Client: The target is TsaC/SUA5/YrdC, a tRNA A37 threonylcarbamoyladenosine synthetase subunit from Microlunatus soli: MRQVSTVAIDREEMTTAITLDAAGLDRIGGSLDSGAAVVLPMPLPLPYVVAGRDAGAVNRAKGRPADQPCGVAVADFDRVTPFLRLDQESLAFAHWLMTDQLINLLLPVGDDPPDWMAPSISAGRFAIMLGWLPAIRRLLDDRDHLYVSSANLTGGSVAVTAAAAEQTLGADTPVLDGDRLRQPRGESGSAAILSVESDGAVQLVRSGIQTVGRDDHRIFLDELRQAWSDRPHPPQNTRG

The starting minibinder is: MEEAFEKFRKKVEKHGKKIREEDLEELKEALIKDGVSKERAEEIVENIYEKTKNFDGFGSSLEDALVLFSLFQEAKK

Predicted starting complex, target first:
């Protein structure tokens, strides 16, 4: 009997990613705790990321030198704010950029940050993201911070599906399949990156998915400031 | 200087490989056209070479942006 339905077999072999459920989260957590890098889904329109408790593990998964800098995701922004050289208004804006707009940031850091921030600092700037997919949030919350990098090899396209991430990073880096929670996908791409400076200046450091269709960076930044100004606010006051 | 660095960043990201000697020469020329002295432009590109020679290349990652932006900000001092 001839095998006419090999398509089903090919689909099974194309997806060895770990199902996103309680058991899958436990397996991924175990891999993180053993020192391995893993690949995690992020909220649309962002791509998958490589994550690890050790920046060296993330770099090794990408085939990079172990001492290259690495971005970091932080469970609680308040754990880093004492070490940032920003006033309260700038901290609030930074938080909103990362959580509401899913923009990644470079932020000014003071003289004596804790050791765990060091792999994500260069020349007094700290590279951070906060926007995470709610379904996987406990992986970050249980561990306080995870070092992160885009799920691609240098110069390659970012991975926007679990299958693409698996193809790009190989079998040694477990992939948590979040594709069902990432629908409809639409246009996806790397986060834009801004810097927020101590004097209140904001710069577009790198274009990303949020800047598509906005060739003039000044217009993009003005629109962000306007969206910040117009954001929903809690009811004024507390007239108690 | 921002115009010169933006052109450099885009070129490096486009080829996705290690920063090449020609990338650095183009940056130097652009910095000079933006009013940077020849000696300072040479210092800037030499520092970029030394700080990046062991990297595999630069693409779209947050850490790539951290490194390049940090070097550009250092150059403004």
């Amino acid at each position: 009997m001839r095998q006419v339905s090999t398509v089903a077999i090919d689909r099974e072999e194309m997806t060895t990613a770990i199902t996103l459920d309680a058991a899958g989260l436990d397996r991924i957590g175990g891999s993180l705790d053993s020192g391995a890098a893993v690949v995690l889904p992020m909220p649309l329109p962002l791509p998958y990321v490589v994550a690890g408790r050790d920046a060296g593990a993330v770099n090794r998964a990408k085939g990079r030198p172990a001492d290259q800098p690495c971005g970091v995701a932080v469970a609680d922004f308040d754990r880093v704010t004492p070490f940032l050289r920003l006033d309260q208004e700038s901290l609030a804006f930074a938080h909103w950029l990362m959580t509401d707009q899913l923009i990644n940031l470079l932020l000014p850091v003071g003289d004596d940050p804790p050791d765990w921030m060091a792999p994500s600092i260069s020349a007094g700037r700290f590279a951070i993201m906060l926007g995470w997919l709610p379904a996987i949030r406990r992986l970050l919350d249980d561990r306080d911070h995870l070092y992160v990098s885009s799920a691609n090899l240098t110069g390659g396209s970012v991975a926007v599906t679990a299958a693409a991430a698996e193809q790009t990073l190989g079998a040694d880096t477990p992939v948590l399949d979040g594709d069902r929670l990432r629908q409809p996908r639409g246009e996806s791409g790397s986060a834009a990156i801004l810097s927020v400076e101590s004097d209140g200046a904001v710069q577009l450091v790198r274009s990303g998915i949020q800047t598509v269709g906005r060739d003039d960076h000044r217009i993009f930044l003005d629109e962000l400031r306007q969206a910040w100004s117009d954001r929903p606010h809690p009811p004024q006051n507390t007239r108690g | 200087m921002e115009e010169a660095f933006e052109k450099f960043r885009k070129k490096v990201e486009k080829h996705g490989k290690k920063i090449r000697e020609e990338d650095l020469e183009e940056l130097k020329e652009a910095l000079i056209k933006d009013g940077v002295s020849k000696e300072r432009a040479e210092e800037i590109v030499e520092n970029i070479y030394e700080k990046t020679k062991n990297f595999d290349g630069f693409g779209s990652s947050l850490e790539d942006a951290l490194v390049l932006f940090s070097l550009f900000q250092e150059a403004k001092k």

Where does it sit?

Consultant: Binder helix 4 lies across target strand residues, including L106, A127 and V205, and loops around P69 and S122. Helix 1 approaches target R206. All structures and outcomes here are computed, with nothing measured in an assay.

Client: Is it a worse binder after the loop mutation F55→T?

Consultant: Yes, it is predicted to bind worse. F55 rests against target Q68, whereas threonine only grazes Q68 and T154. Helix 1 gains hydrogen bonds, but these apparently don't compensate.

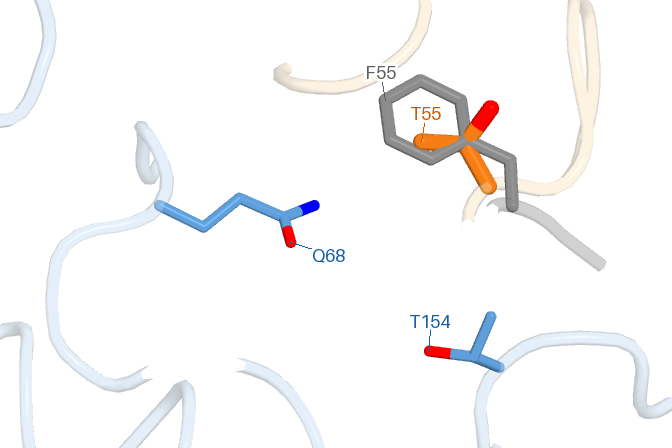
F55→T near target Q68 and T154, with the old binder overlaid on the new pose, the old side chain gray, the new one orange and target residues blue. In every panel, a dashed line is a polar contact in that particular model; the description keeps to bonds found in a majority of the models.

Client: Is E63→R, in helix 4, likely to strengthen binding?

Consultant: Yes, the prediction improves. Glutamate has a salt bridge to target R64, a hydrogen bond to S149 and packing against P69 and C70. Arginine trades these for packing against Q68. The pose shifts, and binder R9 gains contacts with target L204 and S207, so the benefit may come from repositioning. This variant becomes the parent, the design that further mutations build on.

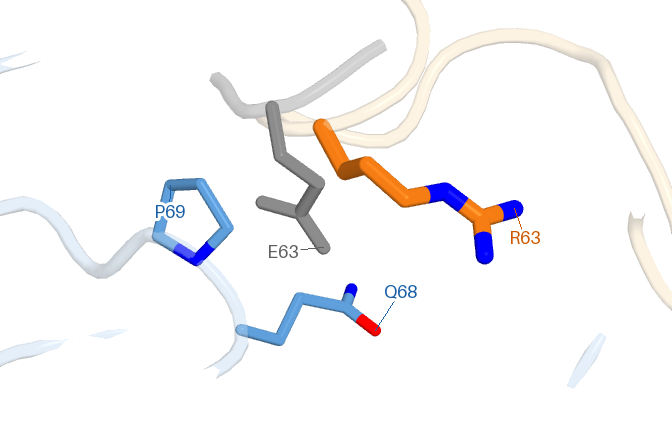
E63→R near target Q68 and P69, with the old binder overlaid on the new pose.

Client: Does the E2→L variant still hold onto the target as well?

Consultant: No, its predicted hold is much weaker. In helix 1, E2 only brushes target Q203, and leucine makes no lasting contact. The contacts don't explain so large a drop.

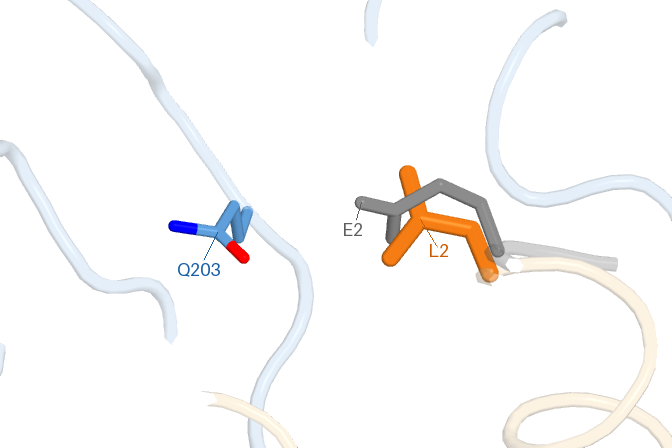
E2→L near target Q203.

Client: Is binding worse after F69→M, in helix 4?

Consultant: Yes, far worse in the prediction. The ring lies against target L106, R125, S195, Q203 and V205. Methionine loses S195 and Q203, suggesting that a narrow, flexible chain cannot cover this broad patch.

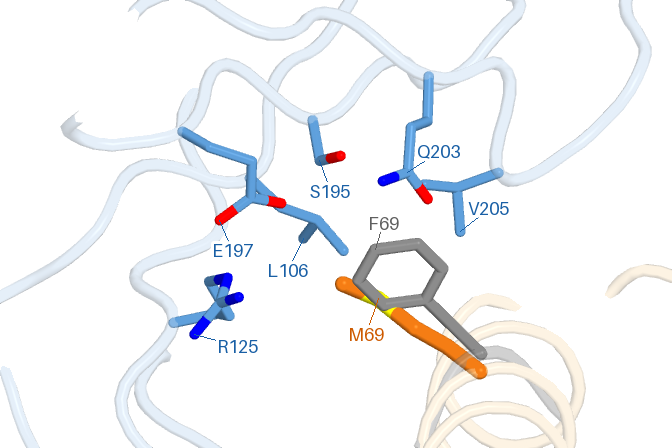
F69→M with target L106, R125, S195, Q203 and V205.

Client: Are A65→F and L66→M, both in helix 4, likely to help?

Consultant: Yes, stronger binding is predicted. F65 sits against target R206 as alanine does, but offers a broad ring to the arginine. M66 keeps leucine's contacts with target L106 and S122 and exchanges P69 for A127. Neither mutation can be credited alone, and both join R63 in the new parent.

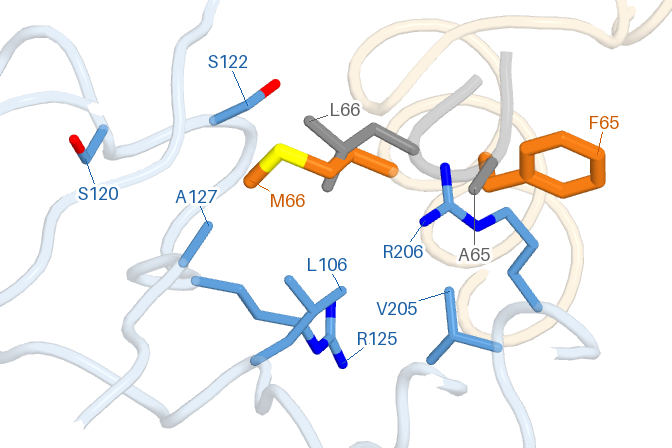
A65→F and L66→M with target L106, S122, A127 and R206.

Client: With E6→N and F65→L, does it hold on as well?

Consultant: No, the modelled hold is much weaker. Like E6 in helix 1, asparagine packs against target H217 and hydrogen-bonds to it, while leucine still meets R206. Losing the charge or the ring may matter, but the contacts don't show why.

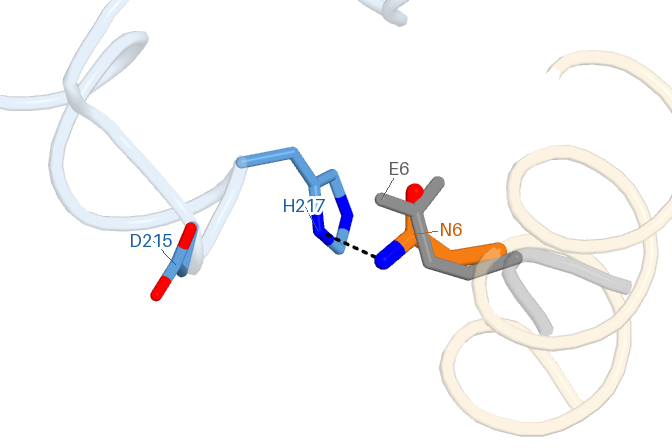
E6→N near target D215 and H217.

Client: Is it a worse binder after K76→M, in helix 4?

Consultant: Yes, it is predicted to be far worse. Lysine donates a hydrogen bond to target Q203. Methionine has no donor and hardly reaches it, so that polar tip probably matters. Binder R9 also loses its bond to target S207.

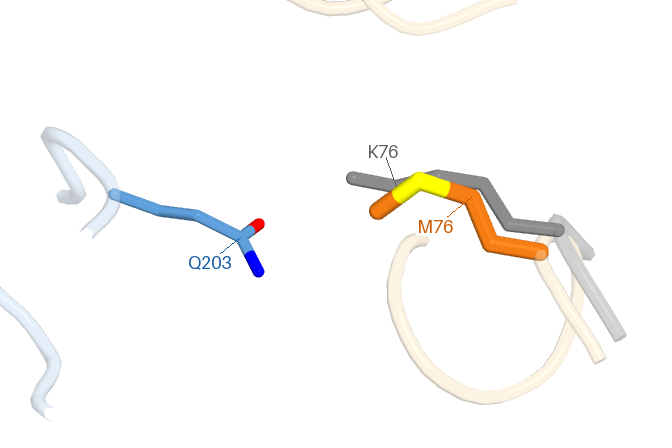
K76→M near target Q203.

Client: Are S60→Y in the loop and L62→W in helix 4 likely to strengthen binding?

Consultant: No, they are expected to weaken it greatly. S60 only skims the target, while tyrosine packs against target R206 and makes a backbone hydrogen bond to it. L62 touches target C70 and A127; tryptophan keeps A127 and spreads to G71, N104, I128 and I193. However, binder R9 and K76 lose their hydrogen bonds, so the added bulk may unseat other parts of the interface.

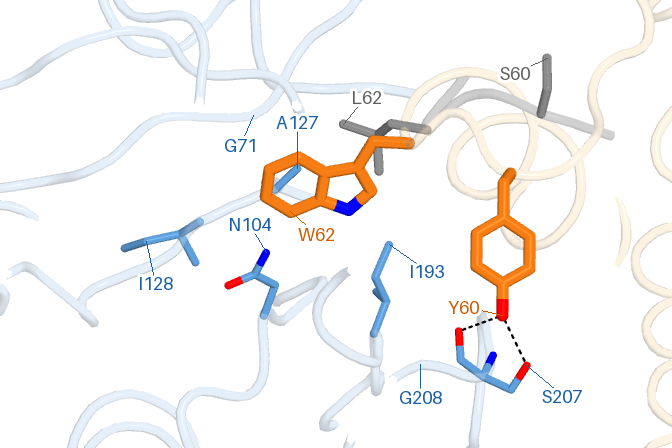
S60→Y and L62→W with target G71, N104, A127, I128 and I193.

Client: Does the variant with K10→N and M66→V keep its hold?

Consultant: No, the predicted hold falls sharply. K10, in helix 1, hydrogen-bonds to the backbone of target D215, whereas asparagine finds no stable partner. Valine keeps target L106 but loses methionine's contacts with S122 and A127. Both seem too short, though either could cause the drop.

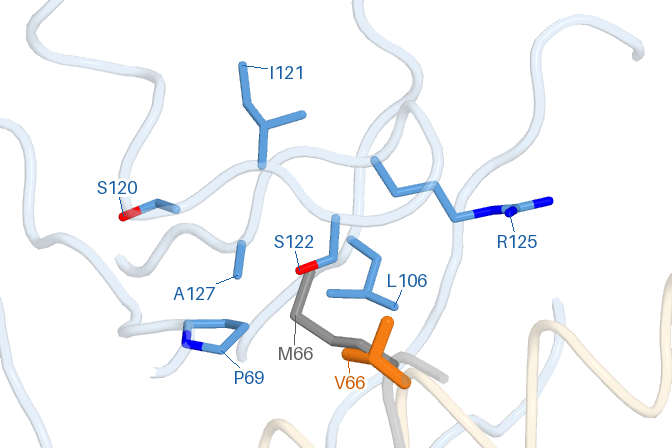
M66→V with target L106, S122 and A127.

Client: Is binding worse after L62→A?

Consultant: Yes, it is computed to be worse. Alanine gives up leucine's packing against target C70 and A127 and only brushes I193 and R206. Binder M66 also loses target S122. Leucine probably fills space that a methyl group cannot.

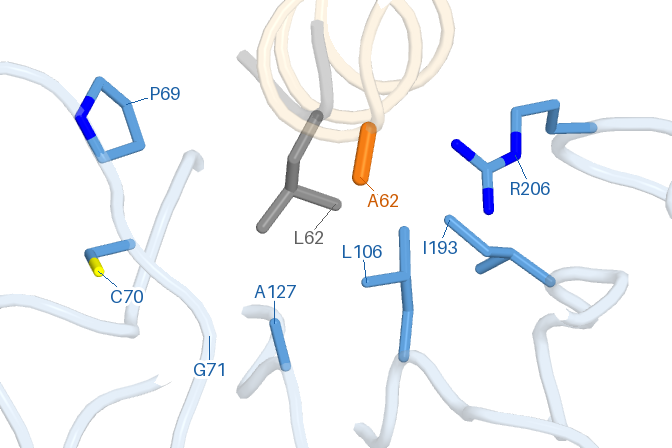
L62→A with target C70, A127, I193 and R206.

Client: Is R63→E likely to strengthen this parent's binding?

Consultant: No, a large weakening is predicted. The restored glutamate keeps arginine's packing against target Q68 and P69 and adds C70, but its original salt bridge to R64 doesn't return. An acid without that partner may be costly here. Arginine is thus favored in both backgrounds.

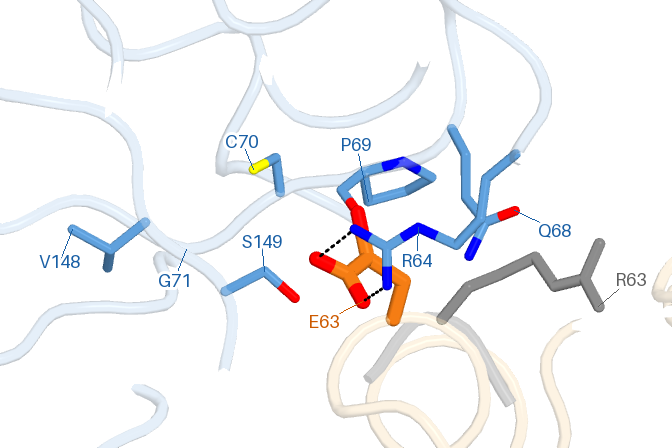
R63→E with target R64, Q68, P69 and C70.

Client: Does it still hold on as well with R9→L and R63→Y?

Consultant: No, it fares far worse in the prediction, with no reliable placement on the target. In the parent, R9 of helix 1 contacts target L204 and S207, and R63 lies against Q68 and P69. Leucine cannot make R9's side-chain hydrogen bonds, but the new contacts are unknown and neither mutation can be singled out.

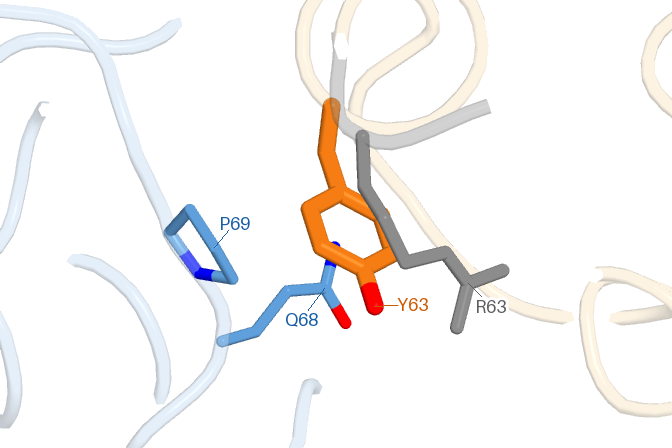
R63→Y near target Q68 and P69.

Client: Is it a worse binder after K10→Y and E13→D, in helix 1?

Consultant: Yes, predicted binding is far worse. Tyrosine trades lysine's bond to the target's D215 backbone for packing against H217, which binder E6 no longer touches. E13 packs against target S207 and bonds to its side chain and backbone; the shorter aspartate keeps only the side-chain bond. Together they seem to disrupt this helix's polar network.

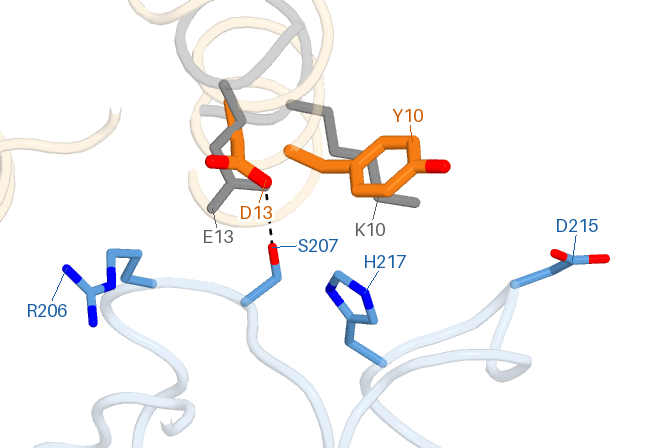
K10→Y and E13→D with target S207, D215 and H217.

Client: Are L62→I and M66→L likely to improve binding?

Consultant: No, the prediction is far worse, and the binder's position becomes uncertain. The parent's pair covers target C70, L106, S122 and A127. Both replacements are hydrophobic too, so shape may matter, although leucine at 66 is accommodated in the starting design.

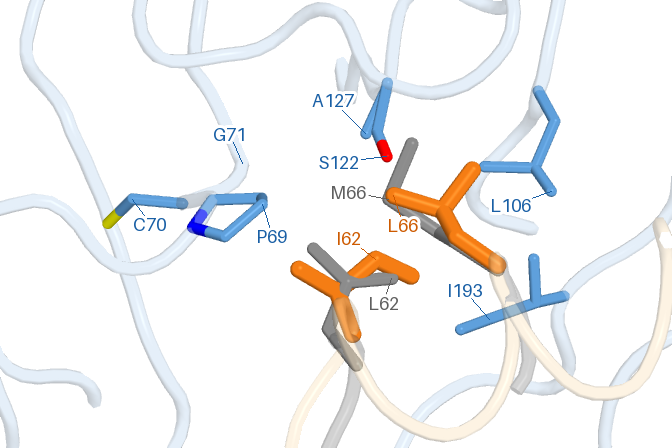
L62→I and M66→L with target C70, L106, S122 and A127.

Client: Does the variant with E6→F and F65→E hold on as well?

Consultant: No, it is expected to hold far less well. F6 packs against target H217 without glutamate's hydrogen bond. E65 still lies against target R206 but forms no salt bridge, despite the opposite charges. Binder R9 also loses target L204 and S207, so helix 1 may be less securely seated.

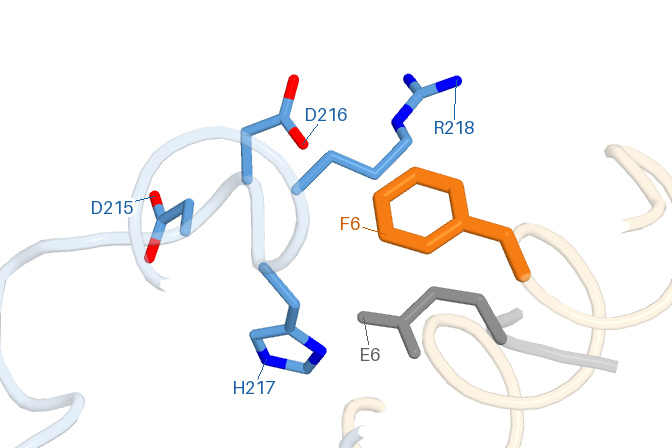
E6→F near target D215 and H217.

Client: Is binding worse after E2→H and F65→I?

Consultant: Yes, it is predicted to be worse. Histidine loses E2's faint contact with target Q203, isoleucine takes the ring's place against R206, and binder E6 loses its bond to target H217. Every replacement of F65 fares worse, hinting that the ring suits arginine, but each comes with a second mutation.

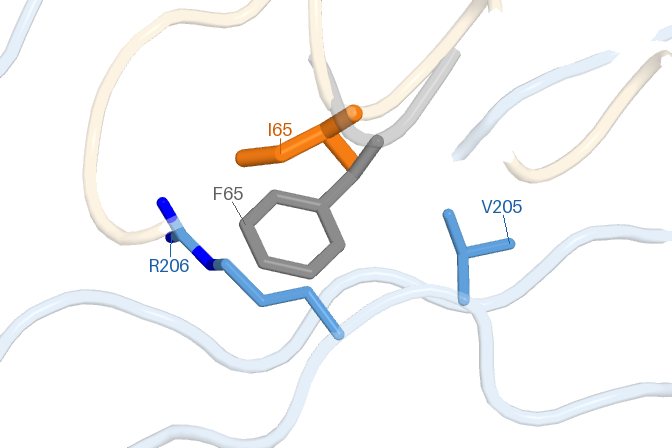
F65→I near target V205 and R206.

Client: Is S60→M likely to strengthen binding?

Consultant: No, it is predicted to weaken it greatly, leaving no dependable pose. Serine only grazes target R64 and T154, so lost contacts don't explain this. The loop may need a small residue, which would also fit the variant containing Y60.

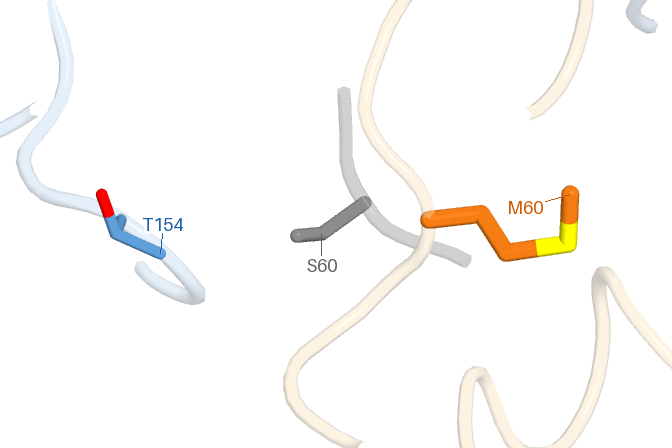
S60→M near target T154.

Client: Which design is best overall?

Consultant: The one carrying E63→R, A65→F and L66→M. It has a confidently modelled interface and is predicted to bind far better than the start: MEEAFEKFRKKVEKHGKKIREEDLEELKEALIKDGVSKERAEEIVENIYEKTKNFDGFGSSLRDFMVLFSLFQEAKK

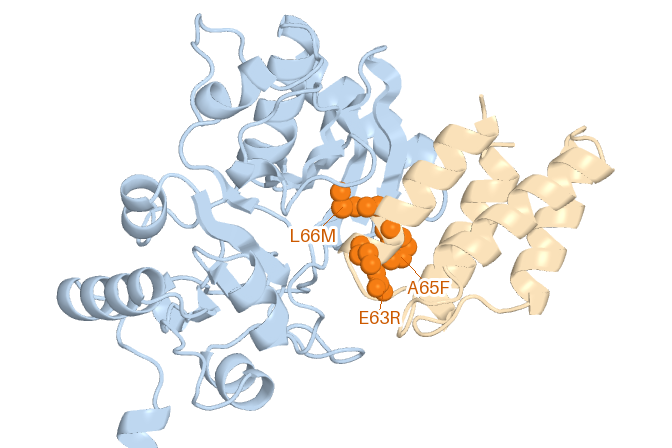
The final complex, with the target pale blue, the binder pale orange and side chains that differ from the start as orange spheres.

Client: What does this target want from a binder?

Consultant: In helix 4, the predictions favor leucine at 62 against target C70 and A127, arginine at 63 along Q68 and P69, a broad ring at 69 over R125, S195, Q203 and V205, and lysine at 76 bonding to Q203. They also favor, as a pair, phenylalanine at 65 against R206 and methionine at 66 across L106, S122 and A127.

In helix 1, they favor long, charged side chains that hydrogen-bond: E6 to target H217, R9 and E13 to S207, and K10 to the D215 backbone. That evidence comes from paired mutations, so it is less certain.

They argue against shrinking L62, restoring the acid at 63, removing the ring at 69 or the donor at 76, and enlarging S60. Extra contacts alone don't ensure a better prediction, and even a residue as peripheral as E2 can be costly to replace.